# Fitting a nanobody to a cyclic nucleotide-binding protein

This site on the cyclic nucleotide-binding protein of Magnetococcus marinus poses a mixed chemical problem. Helical leucines and strand phenylalanines offer nonpolar surface, but charged side chains and loop backbone lie close by. A binder must cover the oily parts without leaving polar groups cut off from both water and a partner.

The target sequence is: MDGAQIVKLERELLRKIEFFQKFNDDELDKLLSEESFFSFYQTDEFIIREGDSNNCCLFVLIGGEARVTKLDELGQAQEVGTLPQGAIFGEMSFITRQKRFSSVLAATDCTVLKVDPQALESMDSNIHILIQQELIRLLVLRLDQSNTRQARKDLVNQELVSSIRQMHKRLDGPGL

The starting nanobody (VHH) is: EVQLVESGGGLVQAGGSLRLSCVASGIISSNNIMAWYRQPPGNERDWVATILGTITVYADSVKGRFTVSRDNAKNTLYLQMNSLEPEDTATYYCWDRQNKIWGQGTLVTVSS

The predicted pose of the binder on its target:
Amino acid sequence: MDGAQIVKLERELLRKIEFFQKFNDDELDKLLSEESFFSFYQTDEFIIREGDSNNCCLFVLIGGEARVTKLDELGQAQEVGTLPQGAIFGEMSFITRQKRFSSVLAATDCTVLKVDPQALESMDSNIHILIQQELIRLLVLRLDQSNTRQARKDLVNQELVSSIRQMHKRLDGPGL
Amino acid sequence: EVQLVESGGGLVQAGGSLRLSCVASGIISSNNIMAWYRQPPGNERDWVATILGTITVYADSVKGRFTVSRDNAKNTLYLQMNSLEPEDTATYYCWDRQNKIWGQGTLVTVSS
């Protein structure tokens, strides 16, 4: 099999993923030179297992859907989120090198891109910088979305408290 | 033991159309990377198109003329080829990235 033709296919596939859109051909080709870059998972298979300290890879979900779970005090998995096609995950352990904070399981059969932090350290510094920049952009967007949701909750709570206090004034006067 | 069998090749006039089929004998995930390649006479195998779920990508030489699609219920990959030109003459192969297997190929000849 001609490796150059496989890299050409995979490069064009990566261009459809927002995370890689600022990468040029040479940079994508260097990422794709790692043979373990694509991984496949069957439905209900673990992609990330909570507590794992040996796997700090960054993942990009390019095909399928995944679920994020966290173990409760009884050891039962509780779904805390979902990951659609195109989602980037595993970034916390990739950045911090600490154990996995949650599990990620395939909700359907999945194709993922897997970026090993050790392999990245051996790569060209431009690729390292581009990946870090895209991770920073992602985290800023997630923080902004989280702040927006919290501000909306705070506004709703303030309106509810005001409504309750108004009702107390009409019915029986000052309450706690 | 997944096997891929292409069909739908033949002789066609320039400007004409063909639809190629690639039928799998085993289970192929809709989220596996599947691709079409072609090998012109006396040349190396060239990438044509790739599909992964709803994502499709095409070589520049076929963009706008060829469409790759998939029917998961039939385990079948399609390549709709329109506005065919003599330089599209080749043996067309489907490829399964996950299992790293090729079909046997189907010959397309475009006459001028």
């Amino acid at each position: 099999m001609d490796g150059a033709q496989i890299v050409k296919l995979e490069r064009e596939l990566l261009r459809k993923i927002e995370f890689f859109q600022k990468f040029n051909d040479d940079e994508l080709d260097k990422l794709l030179s790692e043979e373990s870059f694509f991984s496949f998972y069957q439905t209900d298979e673990f992609i990330i297992r909570e507590g794992d300290s040996n796997n700090c890879c960054l993942f990009v979900l390019i095909g399928g859907e995944a679920r994020v779970t966290k173990l409760d005090e009884l050891g039962q998995a509780q779904e805390v989120g979902t990951l659609p096609q195109g989602a980037i995950f595993g970034e916390m352990s990739f950045i911090t090198r600490q154990k996995r904070f949650s599990s990620v399981l395939a909700a359907t059969d999945c194709t993922v891109l897997k970026v090993d932090p050790q392999a990245l350290e051996s790569m060209d510094s431009n690729i390292h910088i581009l990946i870090q920049q895209e991770l920073i952009r992602l985290l800023v967007l997630r923080l902004d979305q989280s702040n927006t949701r919290q501000a909306r909750k705070d506004l709703v709570n303030q309106e509810l408290v005001s409504s309750i206090r108004q009702m107390h004034k009409r019915l029986d006067g000052p309450g706690l | 033991e997944v096997q891929l069998v292409e069909s739908g090749g033949g002789l066609v006039q320039a400007g004409g159309s063909l639809r190629l089929s690639c039928v799998a004998s085993g289970i192929i995930s809709s989220n596996n990377i599947m691709a079409w390649y072609r090998q012109p006479p006396g040349n190396e195998r060239d990438w044509v198109a790739t599909i992964l779920g709803t994502i499709t990508v095409y070589a520049d030489s076929v963009k706008g003329r060829f469409t790759v699609s998939r029917d998961n219920a039939k385990n079948t990959l399609y390549l709709q080829m329109n506005s065919l030109e003599p330089e599209d003459t080749a043996t067309y192969y489907c490829w399964d990235r996950q299992n790293k297997i090729w079909g046997q190929g189907t010959l397309v000849t475009v006459s001028s």

All structures and outcomes here are computed from modelled interfaces, not measured. Numbering runs sequentially along each chain, without an antibody scheme.

At the start, the nanobody's first binding loop, CDR1, meets the target around G64, D109 and T111. CDR2 lies against the target helix bearing L9, L13 and K16, while CDR3 reaches target E10, F38 and F40. Aromatic framework residues cover the beginning of the target chain.

## S to K at position 29

Compared with the starting design, the binder carrying this swap shows a predicted loss of affinity. S29, in CDR1, rests against target D109 and hydrogen-bonds to it. Lysine could in principle pair with that aspartate, but it cannot be placed reliably. A short hydroxyl side chain may suit the spacing better than a long, flexible cation.

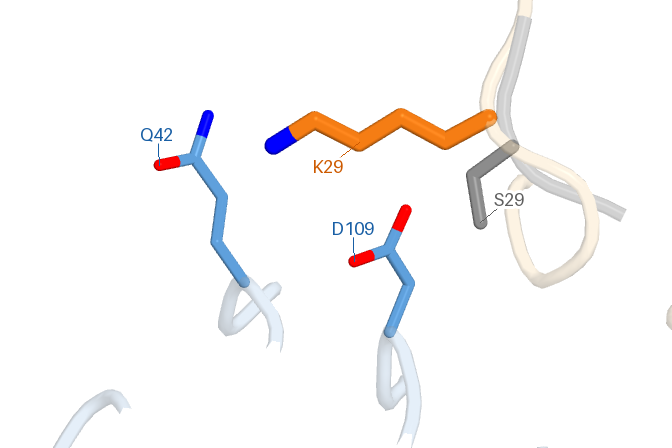
S to K at position 29 near target Q42 and D109, with the old side chain gray, the new one orange and target residues blue. Each close-up shows one of several predicted models, with close polar atoms joined by dashes; some don't hold up in repeat predictions, and the text doesn't count them.

## R to W at position 97

With this swap, predicted binding gets much worse. R97, in CDR3, does two jobs, forming a salt bridge with target E10 and lying against target F38. Tryptophan's position is uncertain, but a neutral ring cannot replace the charge pair, which plausibly accounts for the loss.

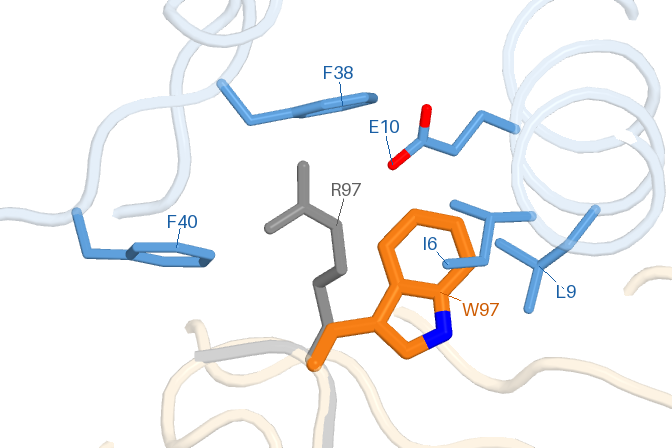
R to W at position 97, overlaid on the earlier pose, with target E10, F38 and F40.

## L to F at position 52

With phenylalanine here, binding is expected to be greatly reduced. L52, in CDR2, sits against target L13 and I62. The swap keeps the side chain nonpolar, yet the ring finds no dependable placement. The likely difficulty is its size and flat shape.

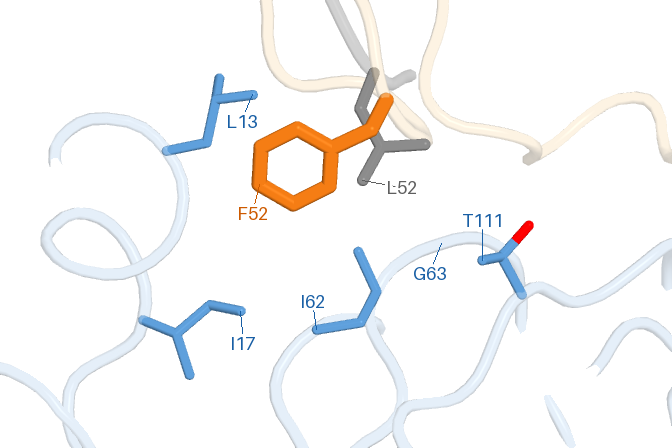
L to F at position 52 among target L13, I17, I62, G63 and T111.

## T to I at position 50 and R to F at position 97

This design is predicted to bind far less readily. T50, in CDR2, touches target L9, and R97 pairs with target E10. Neither replacement has trustworthy contacts. Losing the salt bridge again is a reasonable explanation, though the isoleucine's share cannot be separated out.

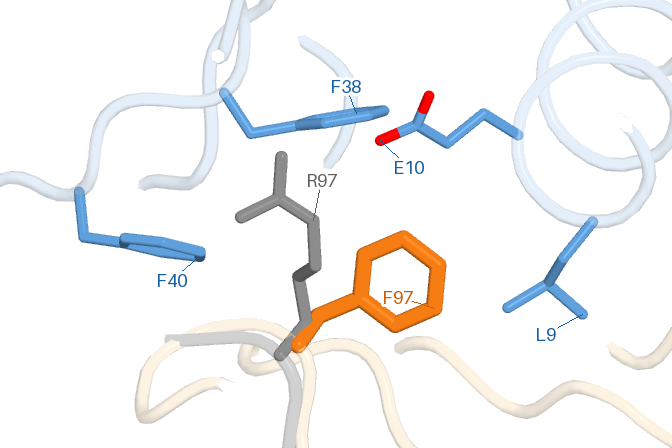
R to F at position 97 beside target L9, E10, F38 and F40.

## N to Q at position 31 and I to K at position 55

If these swaps are made, modelled binding is much poorer. N31, in CDR1, lies over target G63 and G64 and hydrogen-bonds to the backbone of G64 and D109. I55, in CDR2, leans on target L13 and K16.

The new geometry is unresolved. Glutamine's extra carbon may carry its amide past those backbone partners, and lysine may repel target K16. Either could contribute.

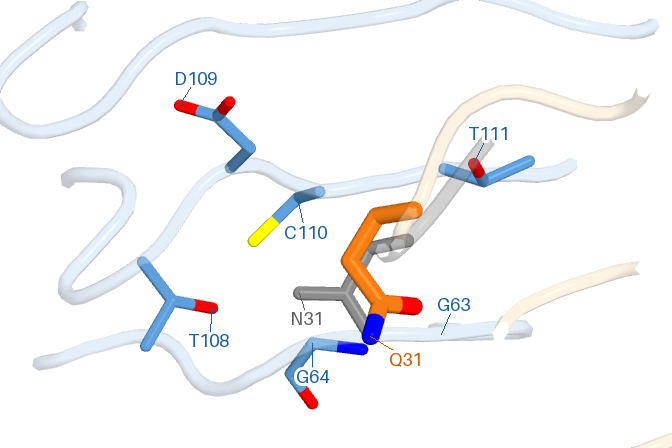
N to Q at position 31 with target G63, G64, D109 and T111.

## N to F at position 31 and T to D at position 50

Against the best design so far, still the starting one, this binder shows a large loss of predicted affinity. Phenylalanine cannot make the side-chain hydrogen bonds of N31, and aspartate brings a charge to where T50 meets target L9. Both are plausible costs, but neither new residue is located well enough to tell.

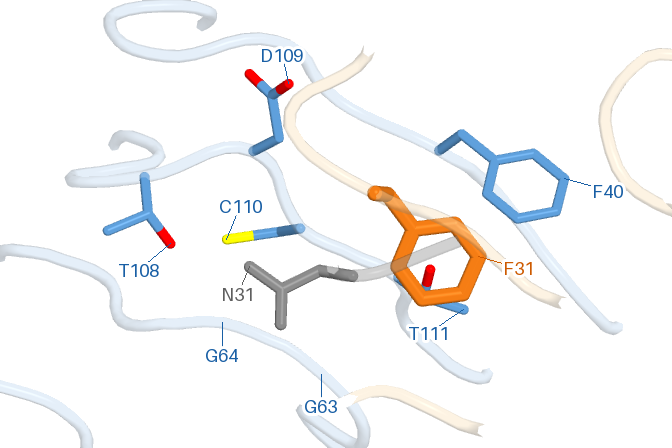
N to F at position 31, overlaid on the earlier pose, near target G63, G64 and D109.

## S to V at position 29 and I to T at position 55

When it comes to this pair, computed binding gets much worse. Valine lacks the hydroxyl that S29 offers target D109, while threonine presents less nonpolar surface than I55 to target L13 and K16. The new contacts are unclear, and the loss belongs to the two swaps together.

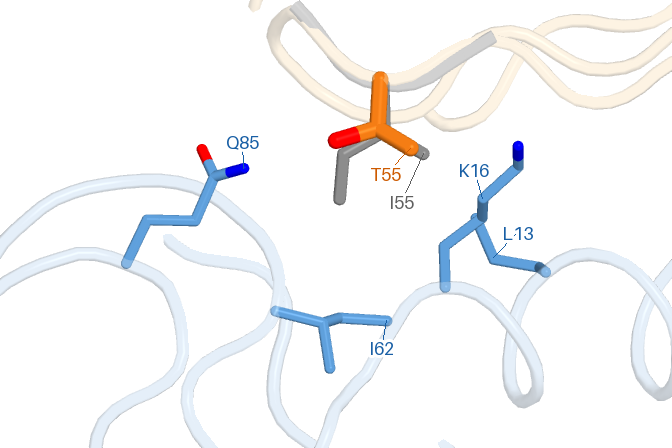
I to T at position 55, overlaid on the earlier pose, with target L13, K16, I62 and Q85.

## L to T at position 52 and V to W at position 57

With both swaps applied, predicted binding is reduced. L52 and V57 of CDR2 both touch target L13, and V57 also meets target E12 and K16. Threonine may cover too little and tryptophan may crowd the helix, although no firm arrangement emerges to support either idea.

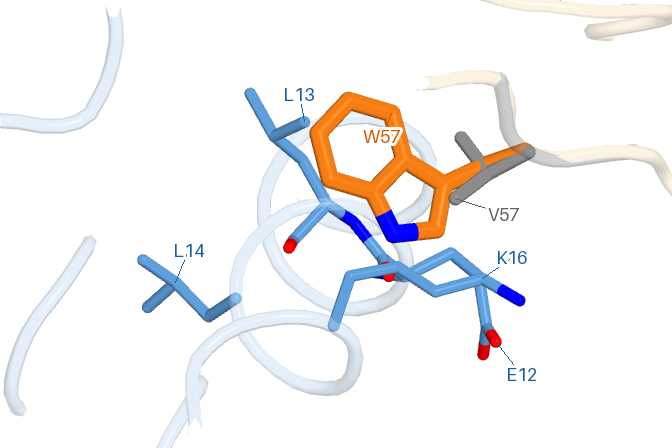
V to W at position 57, overlaid on the earlier pose, beside target E12, L13 and K16.

## I to F at position 33

The binder is now predicted to bind less readily. I33, in CDR1, fits among target L13, F38 and T111, where helix and strands meet. An aromatic neighbour does not guarantee ring stacking: the new phenylalanine has no well-defined position, and may be too broad for the space.

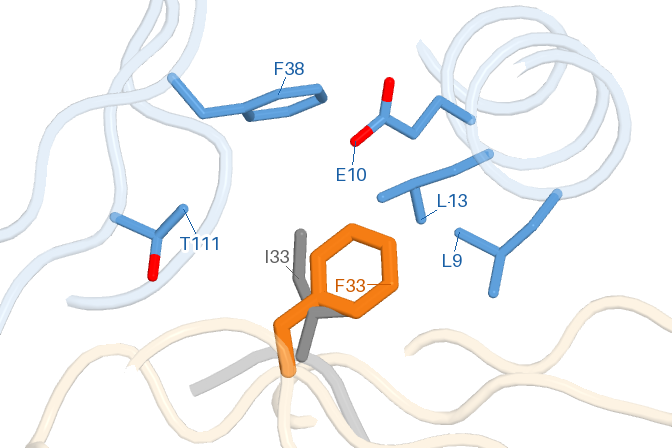
I to F at position 33, overlaid on the earlier pose, among target L13, F38 and T111.

## I to Q at position 55

If glutamine goes here, binding is expected to be much poorer. I55 contacts target L13 and K16, and even a lysine offers nonpolar surface along its carbon chain. Where the glutamine settles is unknown. This single swap suggests a need for nonpolar character, consistent with the paired designs carrying lysine or threonine here.

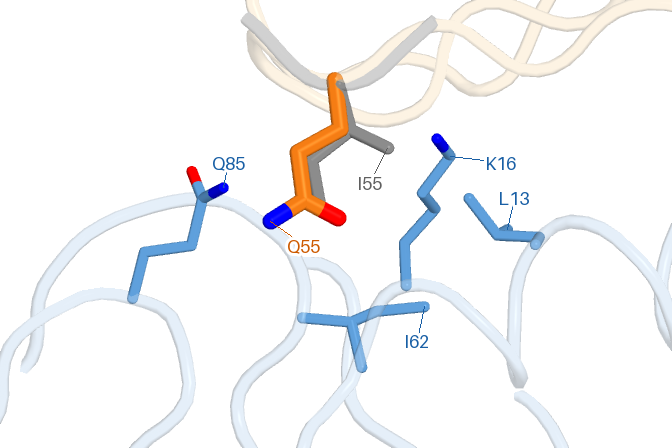
I to Q at position 55, overlaid on the earlier pose, near target L13, K16 and Q85.

## L to D at position 52 and T to S at position 54

Relative to the best design so far, this binder shows a loss of computed affinity. L52 covers target L13 and I62, whereas T54, also in CDR2, only grazes target Q85. Neither replacement can be positioned with confidence. The cost of burying a carboxylate makes aspartate the likelier cause, but it is not tested alone.

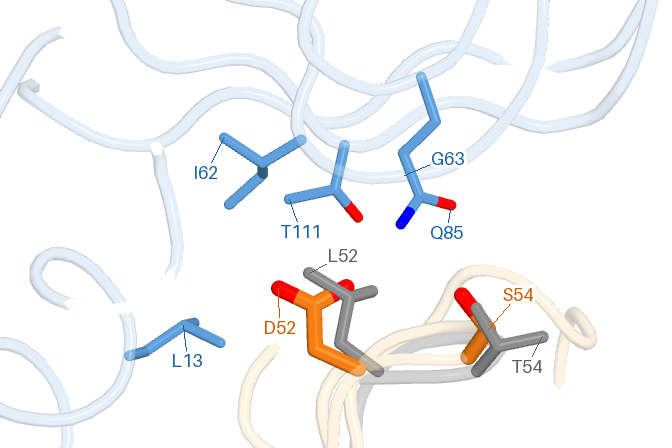
L to D at position 52 and T to S at position 54, overlaid on the earlier pose, with target L13, I62 and Q85.

## S to P at position 29

With proline, predicted binding gets worse. The swap removes the hydroxyl facing target D109, takes away a backbone NH and restricts the loop's shape. Proline's own contacts remain uncertain, but a lost serine hydrogen bond would fit both this result and the lysine one.

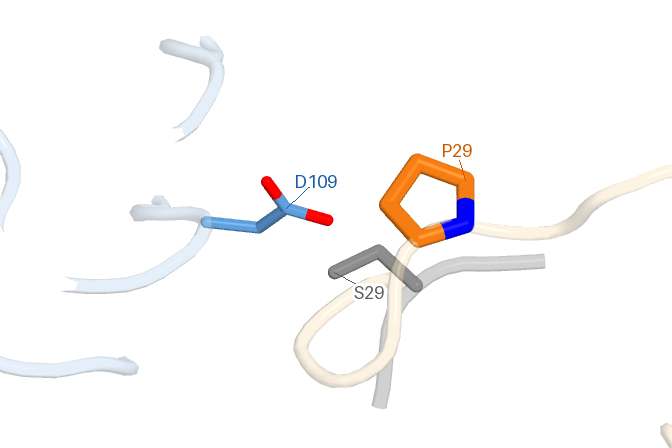
S to P at position 29 beside target D109.

## S to N at position 29 and N to L at position 31

With these swaps applied, modelled binding is reduced. Both original residues hydrogen-bond to target D109, and there is no reliable picture of their replacements. Asparagine stays polar but reaches farther than serine, while leucine roughly matches asparagine's size without its amide. Either may disturb the hydrogen-bond network.

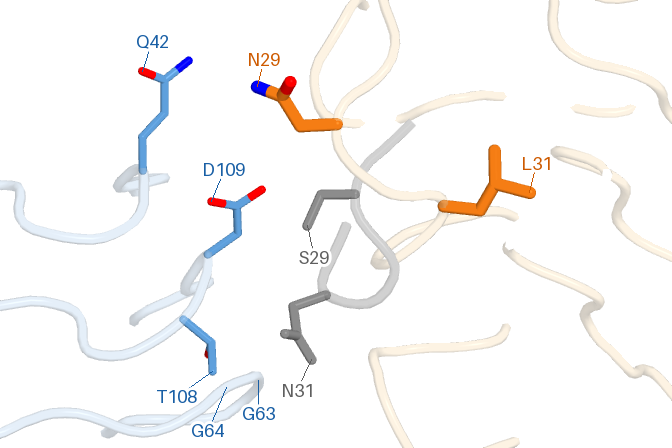
S to N at position 29 and N to L at position 31, overlaid on the earlier pose, with target G63, G64 and D109.

## T to V at position 50 and T to N at position 54

This design is predicted to bind more readily, so it becomes the best design so far and both swaps carry forward. V50 touches target L9 just as threonine does. Valine has nearly the same shape, with a methyl in place of the hydroxyl, which probably suits a leucine neighbour better.

N54, like T54, only brushes target Q85, but neither swap can be credited alone. The predicted gain comes despite the loss of a backbone hydrogen bond from binder W47 to target Q5.

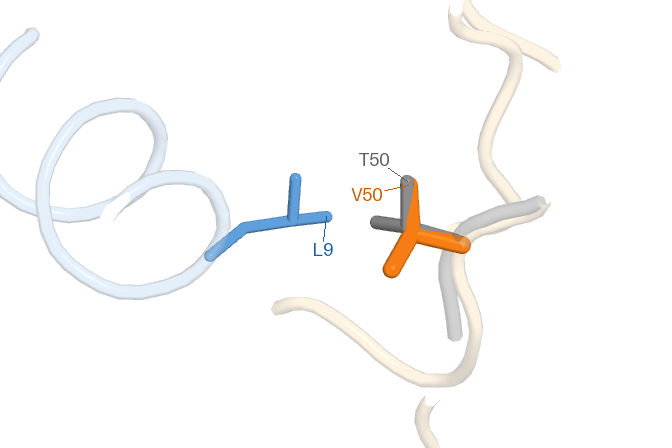
T to V at position 50 beside target L9.

## L to I at position 52

If this swap is added, predicted binding is better, and it is kept along with V50 and N54. In the preceding design, L52 contacts target L13, I62 and G63. Isoleucine retains these and also reaches target T111, while binder S29 gains contact with target F40.

Leucine and isoleucine are isomers, with isoleucine branching nearer the backbone. The gain therefore seems to come from shape.

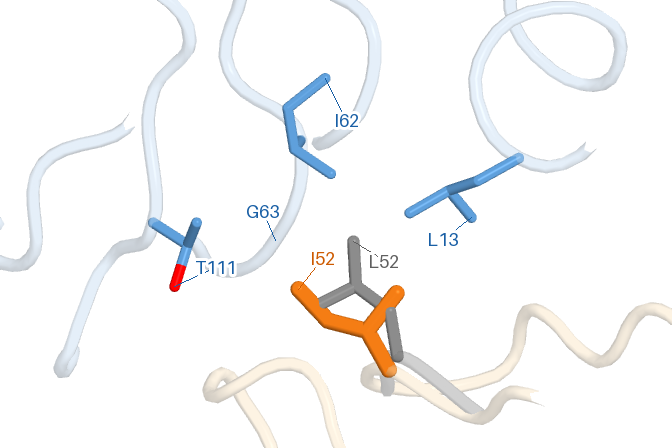
L to I at position 52 among target L13, I62, G63 and T111.

## N to Q at position 32 and V to F at position 50

Compared with the best design so far, this binder shows a large predicted loss of affinity, and neither swap is kept. N32, in CDR1, only skims target F40 and T111, whereas glutamine settles against F40. F50 keeps valine's contact with target L9 and adds E12 and L13, but binder V57 loses its hold on target L13.

The ring may be displacing its neighbour, although the contacts do not fully explain so large a drop and the glutamine may share in it. Touching more residues need not mean a better fit.

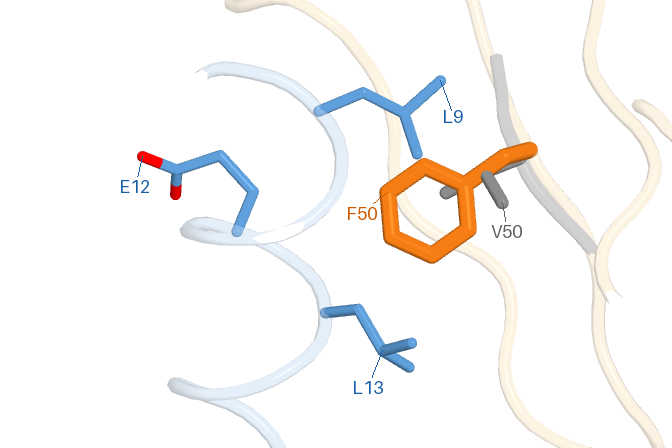
V to F at position 50 with target L9, E12 and L13.

## The final design

The best design overall is: EVQLVESGGGLVQAGGSLRLSCVASGIISSNNIMAWYRQPPGNERDWVAVIIGNITVYADSVKGRFTVSRDNAKNTLYLQMNSLEPEDTATYYCWDRQNKIWGQGTLVTVSS

It carries T to V at position 50, L to I at position 52 and T to N at position 54, all in CDR2. It is predicted to bind far better than the start, and its interface is modelled with moderate confidence.

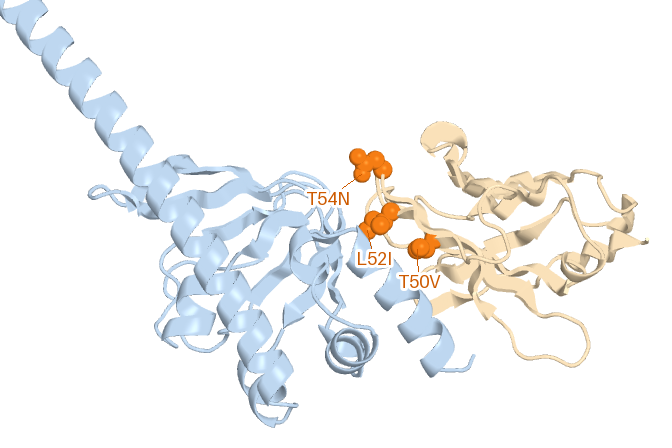
The whole final complex, with the target pale blue, the binder pale orange and the side chains that differ from the start as orange spheres.

## What this target wants from a binder

The predictions favor aliphatic side chains of modest size along the target helix. Binder V50 meets target L9, binder I33, I52 and V57 surround target L13, and binder I55 ends up against target K16 and Q85. Single swaps support isoleucine at 33, 52 and 55, while the evidence for V50, N54 and V57 comes only from pairs. Binder Y37, W47, W95 and W102 add aromatic contacts whose importance is untested.

Around this core, the predictions favor closely matched polar groups: binder S29 for target D109, binder N31 for the target's loop backbone, and binder R97 for target E10. The final model also pairs binder K100 with target E35.

The computed results argue against aromatic rings at binder positions 33, 52 and 97, a polar side chain at 55, and giving up the serine at 29. Less directly, they caution against bulk at 50 or 57, charge at 50 or 52, and replacing N31. They favor keeping the polar contacts and refining the nonpolar core with side chains of nearly unchanged size.